# Designing a nanobody against a betaproteobacterial lipoprotein

A valine on a hydrophobic helix sits at the heart of this site, ringed by side chains from the binder. The target is a lipoprotein from Betaproteobacteria, possibly a single domain of it, and the binder is a 116-residue nanobody. Every structure, gain and loss described here is a computed estimate rather than a measurement.

Target sequence: MTGCASVEMIKASPEKISSINGKTLTTVNYEKPDFIASTPEKAMFGVLGVIAMVSAGNDLVKNNNIDDPAVMLTKELKNKLADRLKSKEIKEVINLSDDSTNEIKKTVEAGSLVFDVKTLGWTFNYFPTNWTHYRVIYSARARLLDPVDGKIIAQVPCTYVSDDEKTAASYDQLTANNASLLKEKLTAAAKACGTIFEQNIFAG

Starting nanobody: EVQLQASGGGLVQAGGSLRLSCAASRSISDFFALGWYRQAPGKQRELVASIMWDGVTHYPDSVKGRFAISRDNAENTVYLQMNSLKPEDTAVYYCNTATWSGRQFWGQGTQVTVSS

Here is the predicted structure of the unmutated complex.
Amino acid sequence: MTGCASVEMIKASPEKISSINGKTLTTVNYEKPDFIASTPEKAMFGVLGVIAMVSAGNDLVKNNNIDDPAVMLTKELKNKLADRLKSKEIKEVINLSDDSTNEIKKTVEAGSLVFDVKTLGWTFNYFPTNWTHYRVIYSARARLLDPVDGKIIAQVPCTYVSDDEKTAASYDQLTANNASLLKEKLTAAAKACGTIFEQNIFAG
Amino acid sequence: EVQLQASGGGLVQAGGSLRLSCAASRSISDFFALGWYRQAPGKQRELVASIMWDGVTHYPDSVKGRFAISRDNAENTVYLQMNSLKPEDTAVYYCNTATWSGRQFWGQGTQVTVSS
Repeated sequence: MTGCASVEMIKASPEKISSINGKTLTTVNYEKPDFIASTPEKAMFGVLGVIAMVSAGNDLVKNNNIDDPAVMLTKELKNKLADRLKSKEIKEVINLSDDSTNEIKKTVEAGSLVFDVKTLGWTFNYFPTNWTHYRVIYSARARLLDPVDGKIIAQVPCTYVSDDEKTAASYDQLTANNASLLKEKLTAAAKACGTIFEQNIFAG
Repeated sequence: EVQLQASGGGLVQAGGSLRLSCAASRSISDFFALGWYRQAPGKQRELVASIMWDGVTHYPDSVKGRFAISRDNAENTVYLQMNSLKPEDTAVYYCNTATWSGRQFWGQGTQVTVSS
């Protein structure tokens, strides 16, 4: 998987977990990323067609009030993570503009651990063999980090693909009824990635 | 902030072949789409080849079967193999990319000249 292979898996060692027990846990979520509605007529313009795909995708997200799955992921995982880390307090930062250590440092108390979930990409795309039907593709990354020194304690990538050719929906089916089917598939992506993050943040 | 460096152009006889390269300053696995465009004097820039993040390729009829786009993620490089070149393929060739947010980056052009 070319897109997801760039995020290295790093699991928190038991020794590292022992050294950070009891710290405040701050969750971080980011501004909603652009959604790409990749259709064959726009894709035939190559790279230039991507602007139109983003415009169409952002209109779908806005007009149907579609939430970023990373927010659901944070909500599902934060208490479990705090319990494992023996954190006394959970704090929240939302709508951060980027994920650099410098931006995080500006908003998080010194000595706090950071758990963040970032949607790296969310899209639907047609099949090479069936241009009228679409799969939903979701990529995300979860991190546990110390913002003071910028060290990544854990980092877990996830990629989810909703369908194969037998189960895929048409564009009209995905976008009908306030995009209810698209929302359902994005919720399934969040649940699948939540399981992957929960299983892989800790080495033991 | 992404730099793209296209190379491999030159003068070639009709029927010949060239391979263009486009080196990126960061991982090409970060891009949603990669492509090559060309522009001949007095004409609009046109798509020559594109490859999507999932490997799907697109070509206009004018080059289909003669040109092939590929990528090497380890080398952060996109290629355009051009075979059976014709004088009408003479143009400046540009590589470009789009991110998952739709931002686009363009390389400097490389001249391809096909003599009759």

Numbering is sequential along each chain, with no antibody scheme applied. The nanobody's framework and CDR3 loop meet the helix around target V47, while CDR2 reaches the strands bearing target N125, R135 and I137. Each trial makes swaps in the parent, meaning the best design so far.

## The margins of the helix contact

L34→M + S101→Y would impair recognition of the target: true? True, recognition is predicted to suffer. In the parent, binder L34 only grazes target V47, and binder S101 lies lightly against target D34 and V54. The variant has no reliable pose, so the cause stays unclear.

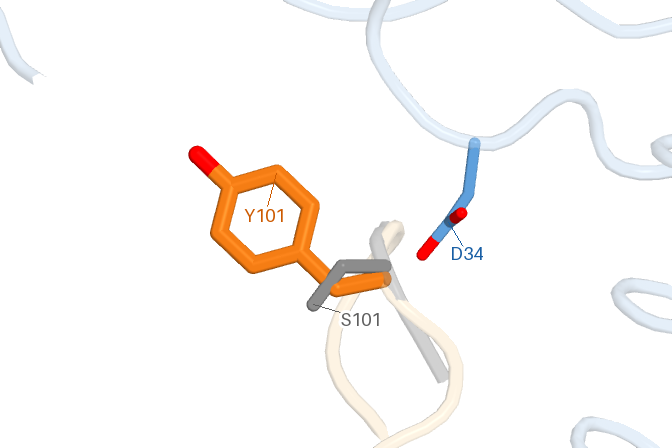
S101→Y laid onto the parent's pose near target D34, with the old side chain gray, the new one orange and target residues blue. In every panel, a dashed line is a polar contact in that particular model; the text follows the consensus of the predictions, so the two can differ.

Could T97→I + G102→L boost binding? No, predicted binding falls. Binder T97 brushes target V47, and G102 skims target V50, I51 and V54. Leucine might crowd the helix where glycine takes no room, but the variant cannot be placed confidently enough to tell.

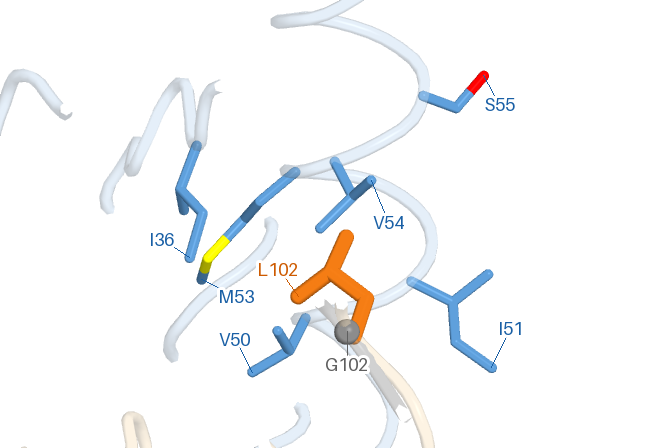
G102→L laid onto the parent's pose, with target V50, I51 and V54 among the residues drawn.

## CDR1, CDR2 and their neighbours

Is the A33→I + W53→F variant a weaker or stronger partner? Much stronger, by prediction, and it becomes the parent. Binder A33 touches only target V47, whereas isoleucine also reaches G46 and V50. The smaller ring at binder position 53 keeps target I137 and adds T2 and T123. Nearby, binder M52 gains target A43 and N125. Better-fitting hydrophobic side chains plausibly explain the gain, though neither swap can take the credit alone.

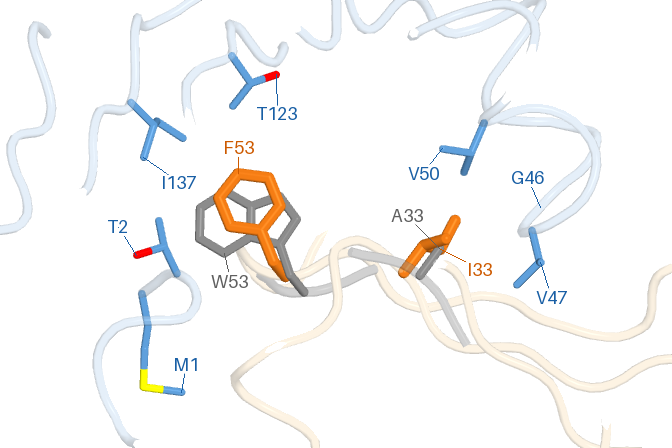
W53→F and A33→I with target T2, G46, V47, V50, T123 and I137.

Would you call D54→Y + V56→N a favourable change? No, it is predicted to be strongly unfavourable. Binder D54 hydrogen-bonds to target N125 and forms a salt bridge with R135. Tyrosine lies against R135 and I137 but makes neither polar link, a likely cost. Asparagine keeps valine's contacts with target Y126 and P128, while binder F32 and I33 both lose target V50.

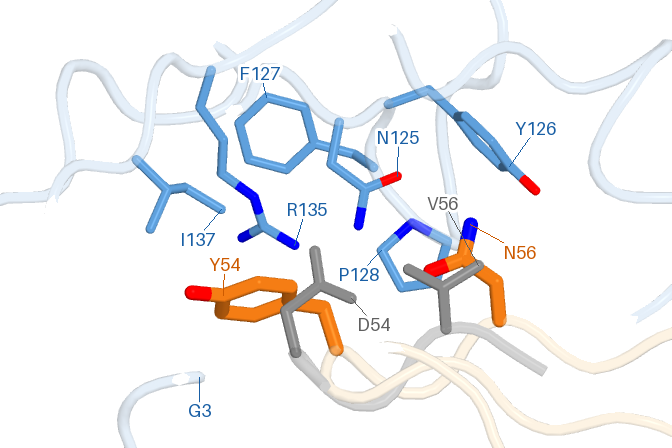
D54→Y and V56→N with target N125, Y126, P128, R135 and I137.

Is it true that F32→H + S50→N would impair recognition? Yes, the computed loss is large. Binder F32 rests on target I36 and V50; the more polar histidine keeps I36 but trades V50 for M53. Binder S50 hardly meets target A43 and G46, whereas asparagine presses on G46 and hydrogen-bonds to the A43 backbone. Binder Y37, however, loses its bond to the target L48 backbone. A new hydrogen bond need not mean a better design.

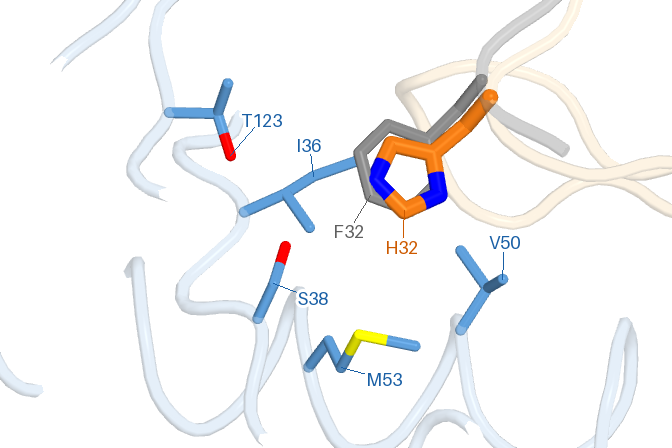
F32→H with target I36, S38, V50, M53 and T123.

Might F32→L + F53→L strengthen binding? No, it is expected to weaken sharply. The swaps remove the binder rings that cover target I36 and V50 on one side and T2, T123 and I137 on the other. Leucine is hydrophobic too, so a broad, flat shape may matter at one or both positions, although no dependable pose emerges to confirm it.

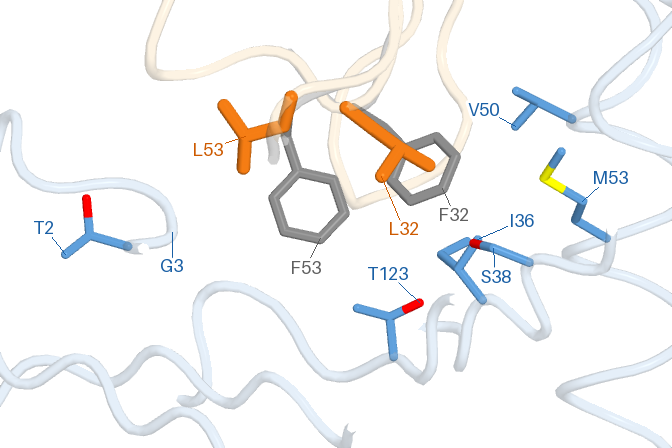
F32→L and F53→L with target T2, I36, V50 and T123.

Does S27→R + D54→E make a weaker or stronger partner? Weaker, the modelling suggests. At binder position 27, arginine turns a faint touch on target S6 into a hydrogen bond. Glutamate keeps aspartate's links to target N125 and R135 and adds P128. Yet binder F32 and I33 lose target V50. Perhaps the longer acid nudges the loops away, in which case reach matters as well as charge.

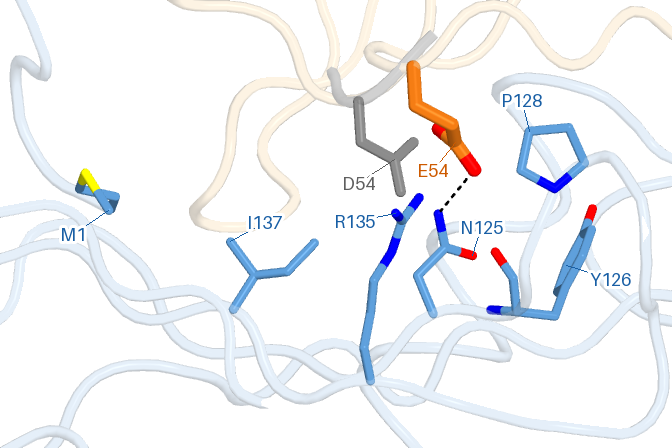
D54→E with target N125, Y126, P128 and R135.

How about I33→L + F53→T: is that favourable? No, its predicted effect is severely harmful. Leucine branches differently from the binder isoleucine that fits against target G46, V47 and V50, and threonine offers far less surface to T2, T123 and I137 than a ring does. Either could matter, but the variant's placement is too uncertain to say.

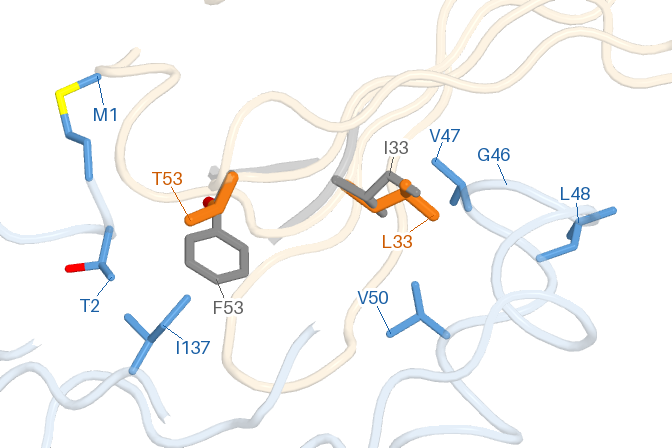
I33→L and F53→T laid onto the parent's pose, with target T2, G46, V47, V50 and I137.

G35→K + S101→T would hurt recognition: true or false? True, and by a wide predicted margin. Binder G35 sits just within reach of target V47, and S101 is marginal at target D34 and V54. A long, charged lysine seems ill suited to the space beside a hydrophobic helix, but without a trustworthy pose this remains an inference.

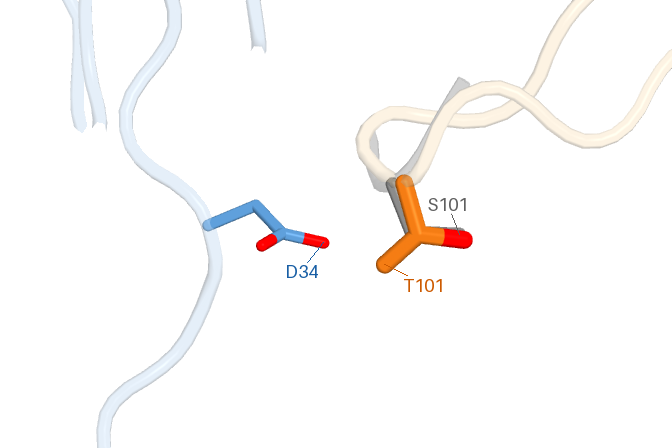
S101→T laid onto the parent's pose near target D34.

Could D54→G + S101→N improve binding? No, computed binding drops steeply. Glycine gives up the binder's salt bridge to target R135 and its side-chain bond to N125, while asparagine stays as peripheral as serine. The backbone of binder F53 picks up a bond to N125, apparently without compensating. As with tyrosine at position 54, losing the acid is a plausible cost.

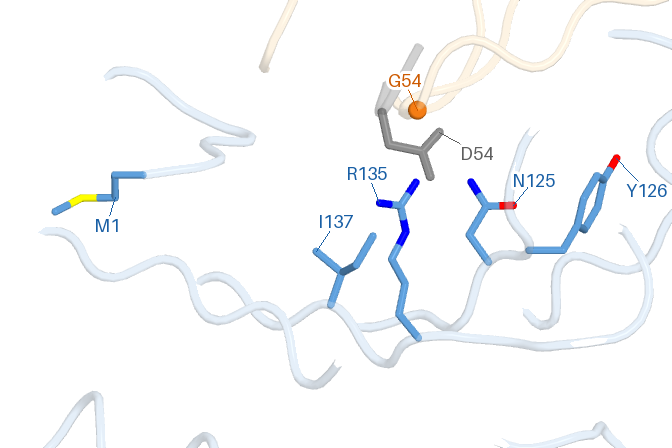
D54→G with target N125, Y126, R135 and I137.

## From the helix to the target's N-terminus

Is the V56→I + Q104→H variant the weaker or the stronger partner? It is predicted to be stronger, and takes over as the parent. At binder position 56, isoleucine keeps target Y126 and P128 while offering one more carbon. The parent's Q104 lies against only target V47, whereas histidine spreads across V47, L48 and I51. Broader coverage of the helix may help, even though binder I33 loses target V50; the two swaps are not tested separately.

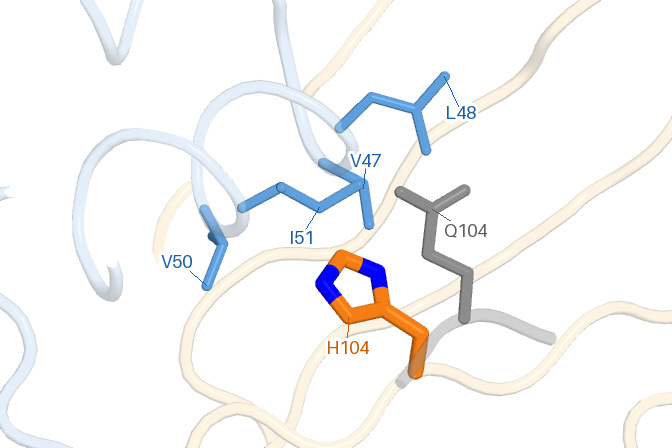
Q104→H with target V47, L48, V50 and I51.

Would D30→L + S50→N be a change for the better? No, the prediction is far worse. Binder D30 rests against target A5, while leucine finds no stable contact. Asparagine again bonds to the target A43 backbone, this time giving up serine's contact with G46. Both designs with N50 fare badly, suggesting that this spot prefers a small residue, though each carries a second swap.

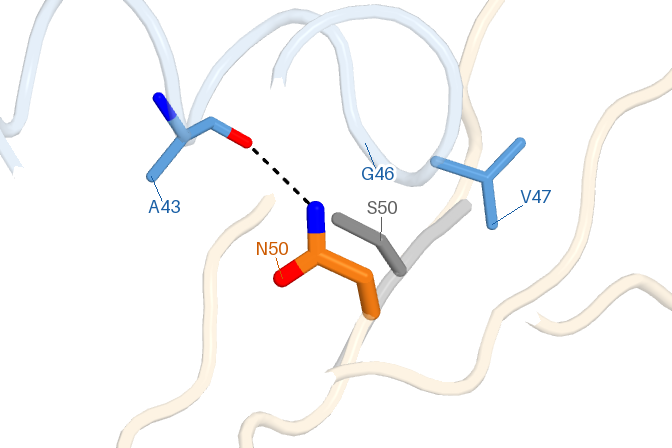
S50→N with target A43, G46 and V47.

Is it fair to say that A98→G + T99→L would impair recognition? Yes, heavily, according to the model. The methyl group of binder A98 sits on target V50; glycine loses that contact and only grazes V47. Leucine, like threonine, scarcely reaches target I36. The variant thus sheds a hydrophobic contact with nothing in return, and glycine may also loosen CDR3.

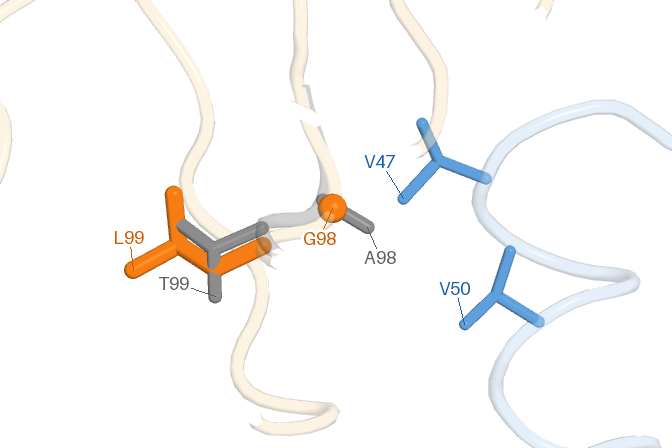
A98→G and T99→L with target V47 and V50.

Can D30→P + T99→N boost binding? No, a large decline is predicted. Neither new binder residue holds a lasting contact, so those with target A5 and I36 disappear. The nanobody also shifts: its F32 loses target S38, F53 loses N125 and D54 loses P128. Proline's rigid backbone could reshape CDR1, but either swap may be responsible.

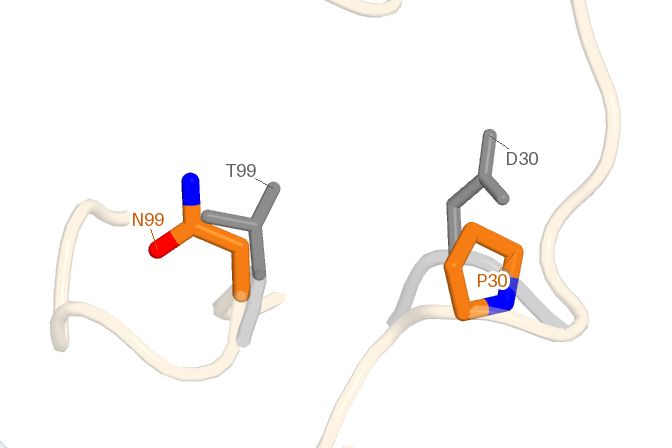
D30→P and T99→N, with the old binder laid onto the new pose and no target residue close enough to draw.

Does D30→E + W100→Y give a weaker or stronger partner? A much weaker one, it is predicted. In the parent, binder D30 meets target A5, and W100 spans target T2, G3, T123 and I137. Tyrosine's smaller ring may fail to bridge the N-terminus and strands, but there is no convincing pose, and every design replacing D30 also does poorly.

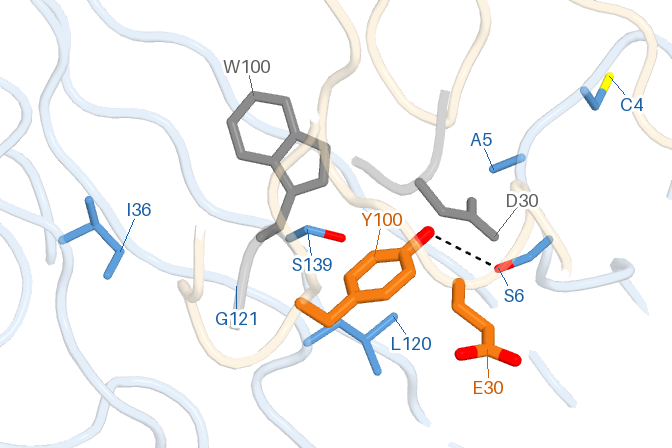
W100→Y and D30→E with target A5, S6, I36, L120 and G121.

## What this target wants

The best design carries A33→I + W53→F + V56→I + Q104→H. It has a confidently modelled interface and is predicted to bind far better than the starting nanobody.

Final nanobody: EVQLQASGGGLVQAGGSLRLSCAASRSISDFFILGWYRQAPGKQRELVASIMFDGITHYPDSVKGRFAISRDNAENTVYLQMNSLKPEDTAVYYCNTATWSGRHFWGQGTQVTVSS

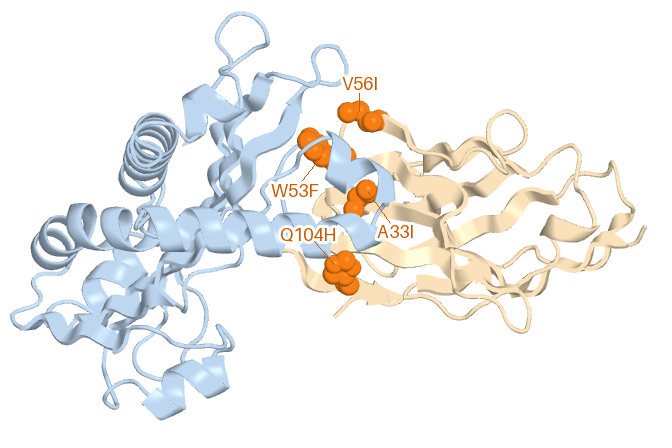
The whole final complex, with the target pale blue, the binder pale orange and side chains that differ from the start as orange spheres.

The predictions favor close, largely hydrophobic coverage of the target helix. Binder I33 meets G46 and V47, F32 and A98 meet V50, and H104 lies across V47, L48 and I51. The framework contributes through binder L47 and W106, and through Y37, which hydrogen-bonds to the helix backbone; these three are never varied.

Over the strands and nearby loops, the predictions favor phenylalanine at binder position 53 against target N125 and I137, isoleucine at 56 against Y126 and P128, and tryptophan at 100 reaching toward the N-terminus. A short acid at binder position 54 suits target R135, and aspartate is worth keeping at 30.

The changes to avoid appear to be enlarging binder G35, S50, S101 or G102, replacing the rings at 32, 53 and 100 with smaller side chains, and removing the methyl at 98 or the charge at 54. Because the swaps all come in pairs, these preferences for individual positions remain inferences.